Designing a nanobody against a Mycobacterium kansasii protein

The target is an NAD-dependent epimerase/dehydratase domain-containing protein from Mycobacterium kansasii.

Target sequence: MNRRAVVTGGAGFLGSHLVDALVLDSWQVVVVDDLSTGSPLNLTKHLGQTYFEMMVTNVCSDWTVAGPVDLILNFACAASPRST

Starting nanobody, numbered sequentially along the chain: QVQLVESGGGVVQTGDSLMLSCTVSGHTSSILLMGWFRQTPRKQREFVAAIFRSSGRTIYGNSVKGRFTVSRDNAKNMVYLRMNSLKPEDTAVYFCAVIVVEGRSRGVLEGEPYWGQGTQVTVSS

In silico complex, binder last:
């Protein structure tokens, strides 16, 4: 069974290591990142693979991921920058 | 609700070994991943190692691969870092971290990171 995780902030330094760990533990991974502090270069080895998706969007607003999700890891919004 | 306490830091010589321990108190069955980060004197945070609580799968940072070993004791909610062949470049404050998951509706888990206060490791040349 392929468990599916969403990692917000997964293109950041800490988040990308978590993505690597989840992939090694046989998770499907969706990264949600606005790339304001993250870089797709941290995820280069995963790009284009069937187990991996990246959504470039505002991580601190309403985002949605189509399909089943088993785990959500929120590494992006430690300080809520989307206040009024 | 979750507390992490590191121990085992200290001053050692180049080539020495050292073992760090981290005790996690709180939800014993809700830990997904346990690991170690370090902050160097230049304040750069670096990933060191992690271990999945259930599968025991391990991941290492490139600078420590082959020298450091992460392990855990699930019964005691402890994670360990065995550091061999220490170098001056390993000098840092070492932080224990865990990802704790909680159930949400429809069987979805939500994870949150927790950090310890850190323990100093100093490697003299």
């Amino acid at each position: 069974m392929n468990r599916r995780a969403v990692v917000t902030g997964g293109a950041g330094f800490l988040g990308s290591h978590l993505v690597d760990a989840l992939v090694l533990d046989s998770w499907q991974v969706v990264v949600v990142d606005d790339l304001s502090t993250g870089s797709p270069l941290n995820l280069t080895k995963h790009l284009g693979q069937t187990y991996f998706e990246m959504m470039v969007t505002n991580v601190c607003s309403d985002w949605t991921v189509a399909g089943p999700v088993d785990l959500i890891l929120n590494f992006a919004c430690a300080a809520s920058p989307r206040s009024t | 609700q979750v507390q992490l306490v590191e121990s085992g830091g200290g001053v050692v010589q180049t080539g020495d070994s050292l073992m760090l321990s981290c005790t996690v108190s709180g939800h014993t069955s809700s830990i997904l991943l346990m690991g170690w980060f370090r902050q160097t004197p230049r304040k750069q945070r670096e990933f060191v190692a992690a271990i999945f609580r259930s599968s025991g799968r391990t991941i290492y940072g490139n600078s420590v691969k082959g020298r450091f070993t992460v392990s855990r004791d699930n019964a005691k909610n402890m994670v360990y870092l065995r550091m061999n062949s220490l170098k001056p470049e390993d000098t840092a404050v070492y932080f224990c971290a865990v990802i704790v998951v909680e159930g949400r509706s429809r069987g979805v888990l939500e994870g949150e990171p927790y950090w310890g206060q850190g323990t100093q490791v100093t490697v003299s040349s």

All structures and binding effects here are computed predictions, not measurements.

Q: The first candidate makes two swaps in the binder, L32Q in CDR1 and L109M in CDR3. Leu32 grazes target Leu71, while Leu109 rests against it and forms backbone hydrogen bonds with target Asp70 and Ile72. Does predicted binding drop?

A: Yes, it drops sharply, and the starting design remains the running best. No reliable bound arrangement emerges, so contacts cannot explain the loss, and neither swap can be blamed alone.

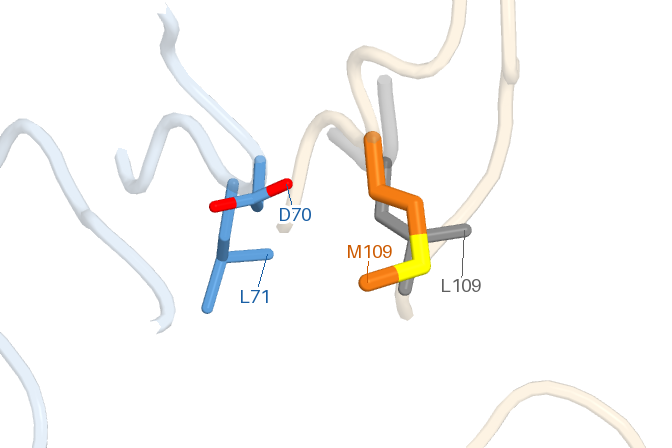
L109M is shown near target Asp70 and Leu71, with the old side chain gray, the new one orange and target residues blue. Each close-up shows one of several predicted models, with close polar atoms joined by dashes; the text counts only contacts that most of the models share.

Q: Ser55 in the binder's CDR2 hydrogen-bonds to Asp25 on a target helix. In what direction, if any, would S55L move predicted binding?

A: Steeply downward. The candidate cannot be placed on the target with confidence. Leucine's greasy side chain is probably a poor neighbor for the charged aspartate.

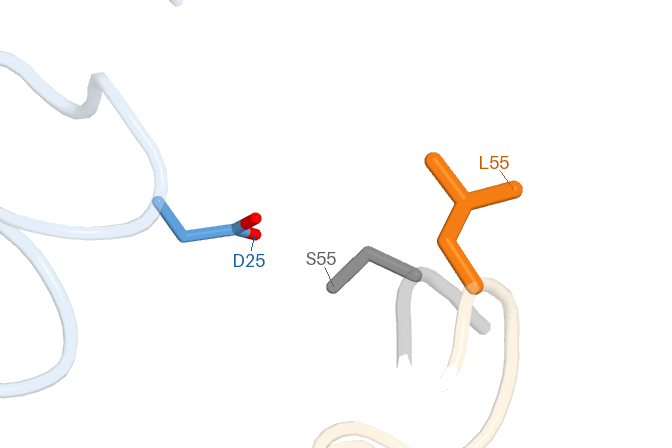
S55L is shown beside target Asp25.

Q: S55R replaces the same serine, the hydrogen-bond partner of target Asp25, with a positively charged residue. Does it bring stronger predicted binding than the running best?

A: No, the two are about level, and serine stays. Arg55 forms a salt bridge with target Asp25, but the cost of ordering a long, flexible side chain may cancel the benefit.

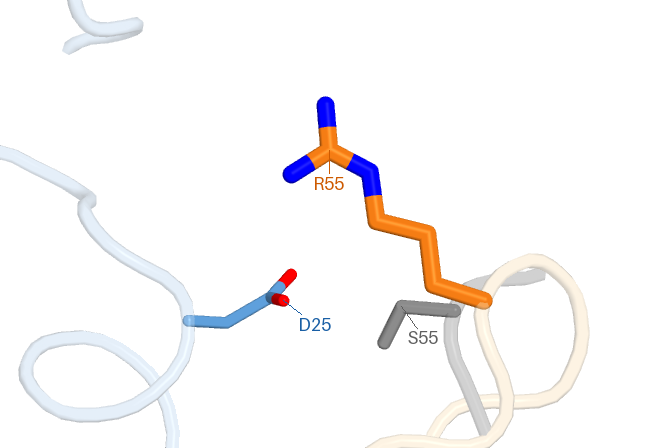
S55R is shown with target Asp25.

Q: Would you expect S55K, which trades that serine and its hydrogen bond to target Asp25 for lysine, to help the binder engage?

A: No, predicted engagement seems unaffected, and the swap is not kept. Lys55 makes no lasting contact with the target. This suggests that the hydrogen bond is dispensable as long as the position stays polar.

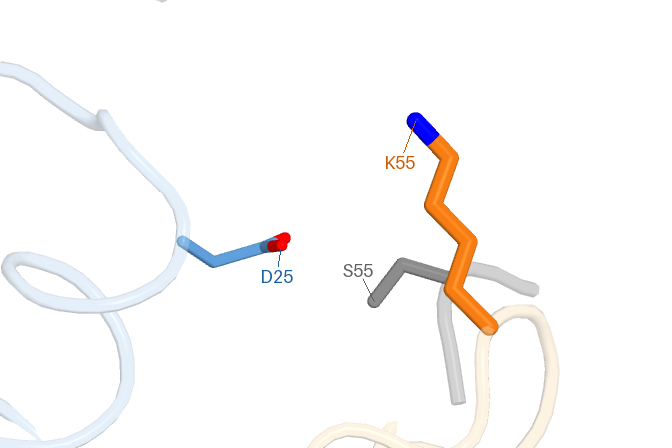
S55K is shown near target Asp25.

Q: Binder Leu109 lies against target Leu71 and bonds through its backbone to target Asp70 and Ile72. Judge the L109P candidate: does predicted binding drop?

A: No, it climbs, and this becomes the running best. Pro109 keeps the backbone bond to target Ile72 but loses the Leu71 contact and, having no amide hydrogen, the bond to Asp70. Elsewhere, binder Arg106 now hydrogen-bonds to the backbones of target Ser61 and Trp63 and leans on that tryptophan. Proline may hold CDR3 in a shape that brings this target loop within reach.

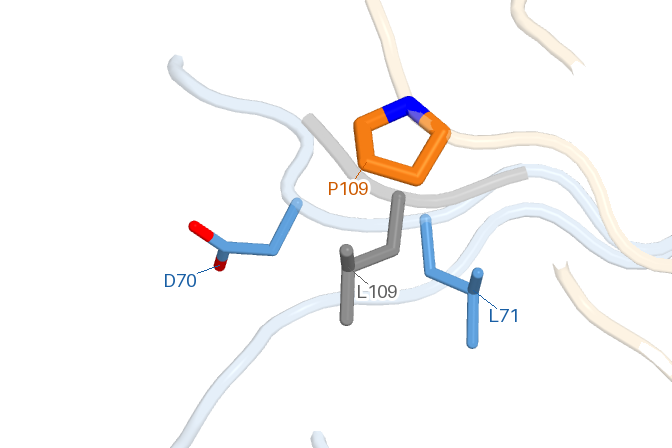
L109P is shown with target Asp70 and Leu71.

Q: With L109P carried forward, binder Ser55 still hydrogen-bonds to target Asp25. Which way, if any, would S55W move computed binding?

A: Downward. Trp55 presses against target Asp25 without the hydrogen bond, and binder Phe52 loses contact with target Leu22. Taken with the leucine result, this suggests that hydrophobic bulk is unwelcome here.

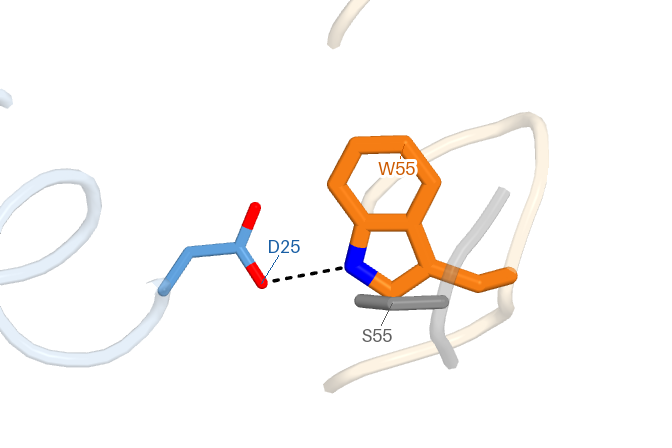
S55W is shown beside target Asp25.

Q: Val101 in the binder's CDR3 sits against Leu71 on a target strand. Does V101I give stronger predicted binding than the running best?

A: No, it roughly matches it, and valine stays. Ile101 touches the same leucine, so the extra carbon appears to find nothing new.

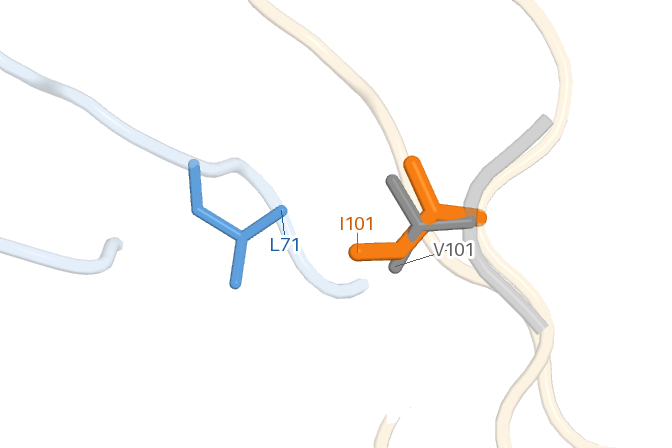
V101I is shown with target Leu71.

Q: Binder Leu33 in CDR1 brushes target Leu18 and Ala21, and Ile99 in CDR3 nestles against target Leu18 and Phe75. Would you expect L33S with I99S to help engagement?

A: No, the pair is predicted to hinder it severely. The complex has no dependable modelled arrangement. Two small polar side chains probably leave a hydrophobic patch poorly covered, though their separate effects are unknown.

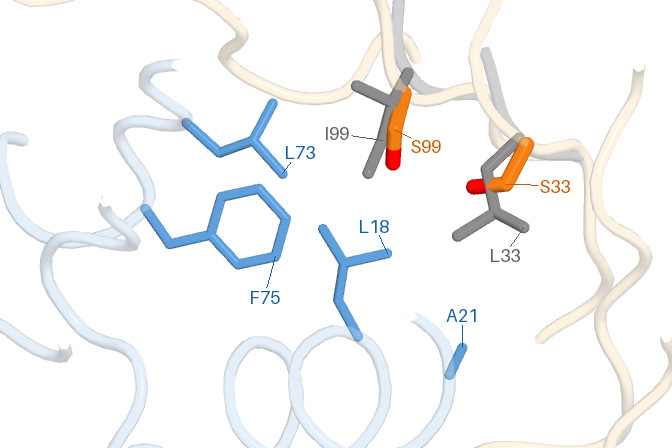
I99S and L33S are shown with target Leu18, Ala21, Leu73 and Phe75.

Q: Ile59 in the binder's CDR2 covers Ala21 and Leu24 on the target helix. Consider I59E: does modelled binding drop?

A: Yes, it drops. Glu59 gives up that packing and puts a negative charge close to target Asp20. Repulsion and lost hydrophobic contact are both plausible causes.

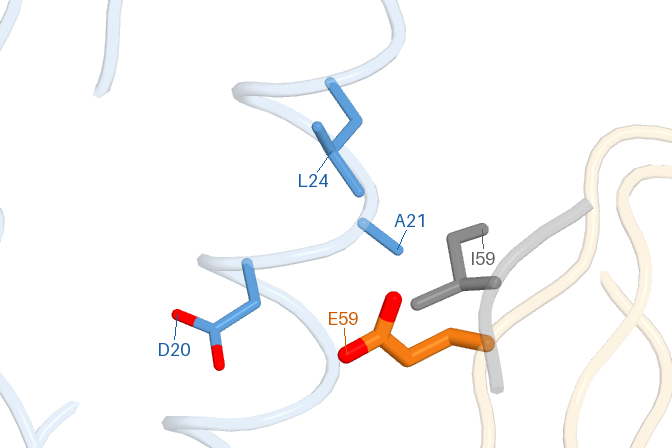
I59E is shown with target Asp20, Ala21 and Leu24.

Q: Binder Arg57 in CDR2 lies along target Leu24 and Asp25, hydrogen-bonding to the leucine's backbone and forming a salt bridge with the aspartate. In what direction, if any, would R57Y move predicted binding?

A: Downward. Tyr57 touches both residues but makes neither polar interaction, and binder Arg106 loses its bond to target Ser61. Packing alone seems insufficient at this position.

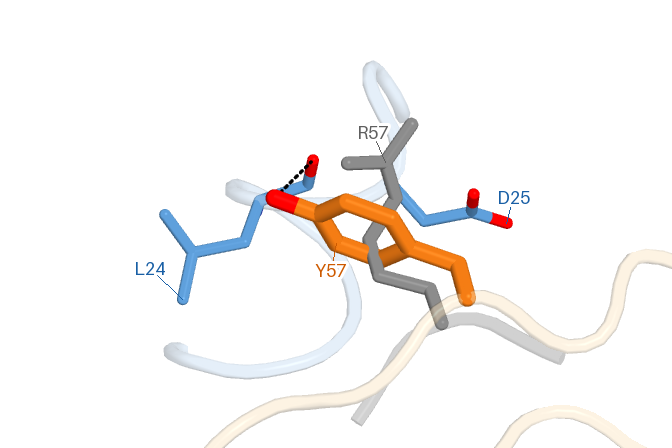
R57Y is shown with target Leu24 and Asp25.

Q: Gly111 in the binder's CDR3 makes backbone hydrogen bonds with Ile72 and Asn74 of the target strand. Does G111M bring stronger computed binding than the running best?

A: No, it is predicted to be far weaker. Met111 keeps those bonds and adds contact with target Leu71 and Leu73, and binder Glu110 gains a hydrogen bond to target Asn74. However, binder Ile99 parts from target Leu18, and binder Val101 from target Leu71. The long side chain may win its contacts by crowding out its neighbors.

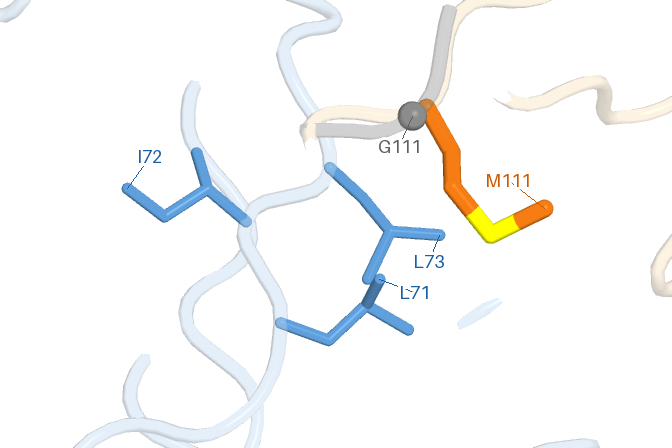
G111M is shown with target Leu71, Ile72 and Leu73.

Q: R57T shortens binder Arg57, which touches target Leu24 and Asp25, bonding to the former's backbone and pairing with the latter's charge. Would you expect it to help engagement?

A: Yes, it is predicted to help, and it joins L109P in the running best. Thr57 still touches both residues and hydrogen-bonds to Asp25. Binder Ile59 gains contact with target Asp20, although binder Gly111 loses its bond to target Asn74. A compact residue that both packs and bonds may fit the helix closely enough to outweigh the lost salt bridge.

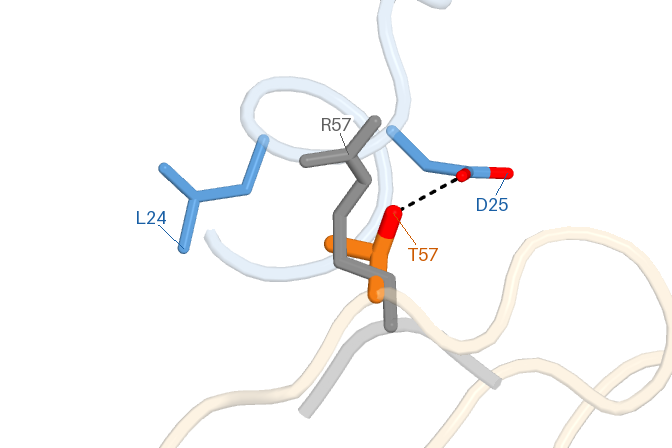
R57T is shown with target Leu24 and Asp25.

Q: Binder Leu32 in CDR1 only skims target Trp27 and Leu71, and Pro113 in CDR3 sits against target Phe75. Judge the candidate with L32F and P113L: does predicted binding drop?

A: No, it rises, and both swaps enter the running best. Phe32 settles against target Leu22, Trp27 and Leu71, while Leu113 keeps the contact with target Phe75. The aromatic ring may fill a hydrophobic gap between the target's helix and strand, but the swaps come together, so neither can be credited alone.

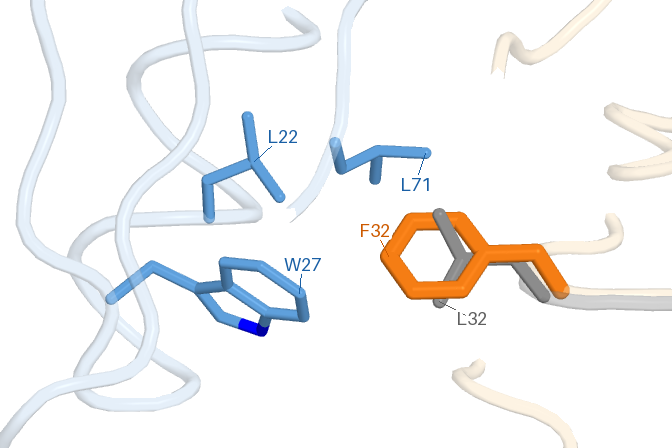
L32F is shown with target Leu22, Trp27 and Leu71.

Q: Binder Thr57 rests on target Leu24 and Asp25 and hydrogen-bonds to the aspartate. Which way, if any, would T57E move predicted binding?

A: Downward. Glu57 still touches target Asp25, but the hydrogen bond and the Leu24 contact are gone. Placing one acid beside another probably adds to the cost.

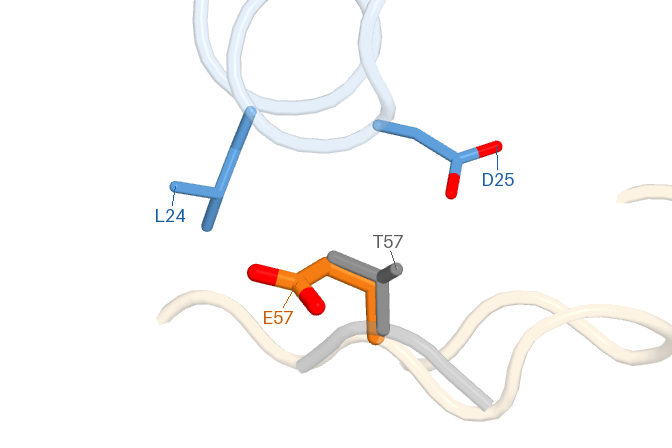
T57E is shown with target Leu24 and Asp25.

Q: The next candidate combines T57S with E110I. Binder Thr57 touches target Leu24 and Asp25 and bonds to the latter, while Glu110 in CDR3 hydrogen-bonds to target Asn74. Does the pair bring stronger modelled binding than the running best?

A: No, binding is predicted to weaken. Ser57 keeps the bond to target Asp25 but loses the packing, and Ile110 lies against target Ile72 with no bond to Asn74. Binder Arg106 also loses its bond to target Ser61 and its contact with target Ile72. The loss of threonine's methyl group, a displaced Arg106, or both could be responsible.

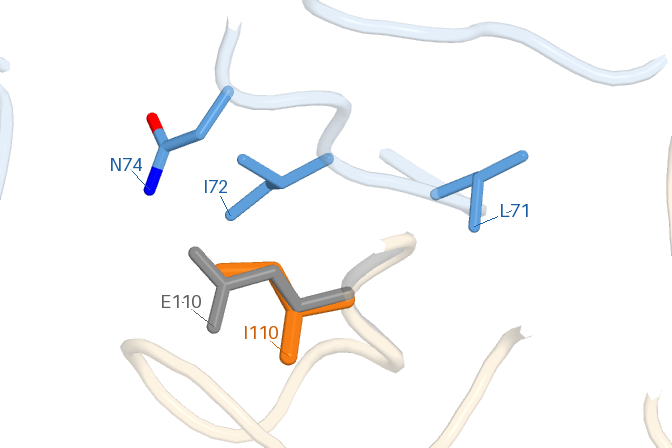
E110I is shown with target Leu71, Ile72 and Asn74.

Q: Binder Leu33 makes glancing contact with target Leu18, and Val108 in CDR3 lies along target Val69, Asp70, Leu71 and Ile72. Would you expect L33I with V108I to help engagement?

A: No, predicted engagement is much the same, and neither swap is kept. Ile33 brushes target Leu18 and Ala21, and Ile108 covers the same stretch as the valine. Binder Arg106 again loses its links to target Ser61 and Ile72, which suggests that they are not essential. Both swaps preserve a branched hydrophobic side chain, which may be why the pair is tolerated.

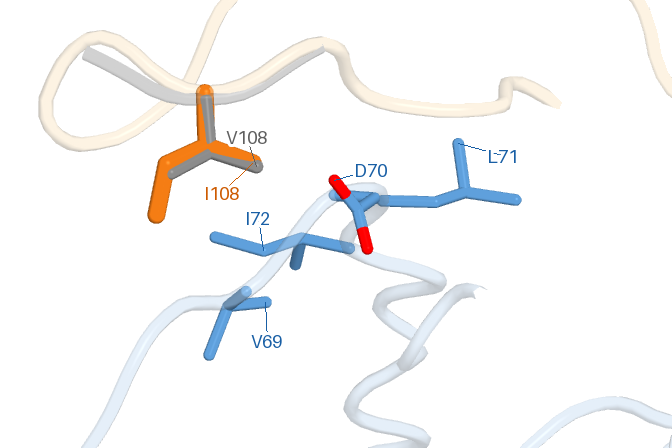
V108I is shown with target Val69, Asp70, Leu71 and Ile72.

Q: In the running best, binder Gly111 makes a backbone hydrogen bond with target Ile72. Consider G111T: does computed binding drop?

A: No, it holds steady, and glycine stays. Thr111 keeps the bond and adds contact with target Leu71 and Leu73. Unlike methionine, threonine seems small enough to fit without disturbing its neighbors, though the extra contact brings no predicted gain.

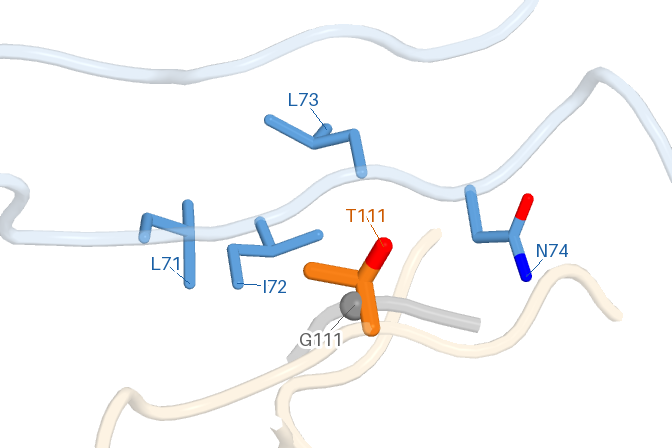
G111T is shown with target Leu71, Ile72, Leu73 and Asn74.

The best design overall carries L32F, R57T, L109P and P113L. It is predicted to bind far better than the starting nanobody, and its interface is modelled with confidence.

Final sequence: QVQLVESGGGVVQTGDSLMLSCTVSGHTSSIFLMGWFRQTPRKQREFVAAIFRSSGTTIYGNSVKGRFTVSRDNAKNMVYLRMNSLKPEDTAVYFCAVIVVEGRSRGVPEGELYWGQGTQVTVSS

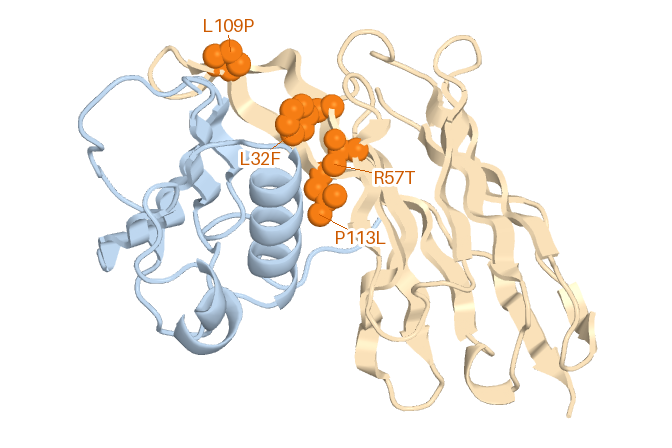
The whole final complex is shown with the target pale blue, the binder pale orange and the side chains from L32F, R57T, L109P and P113L as orange spheres.

The predictions favor a binder that covers the hydrophobic face of the target's helix and strand with aromatic and branched side chains. Binder Phe37 and Trp115 meet target Leu14, Phe47 meets target His17, and Phe52 spans target Ala21, Leu22 and Asp25, though no candidate varies them. Binder Ile99 covers target Leu18, and positions 33 and 99 are best kept hydrophobic, since making both serine is very costly. Phe32, reaching target Leu22, Trp27 and Leu71, is favored together with Leu113 against target Phe75.

Along the strand, the predictions favor a CDR3 that pairs its backbone with target Ile72, with proline at binder position 109 and Arg106 reaching the loop around target Trp63. Valine or isoleucine serves at binder positions 101 and 108. Position 111 suits something small, either glycine or threonine, and a long side chain such as methionine is best avoided.

Near the acidic side of the helix, the predictions favor a polar or positive residue at binder position 55, a hydrophobic one at 59, and threonine at 57, where it both touches target Leu24 and bonds to target Asp25. They disfavor hydrophobic bulk at 55, tyrosine at 57, and negative charge at 57 or 59, beside target Asp25 and Asp20.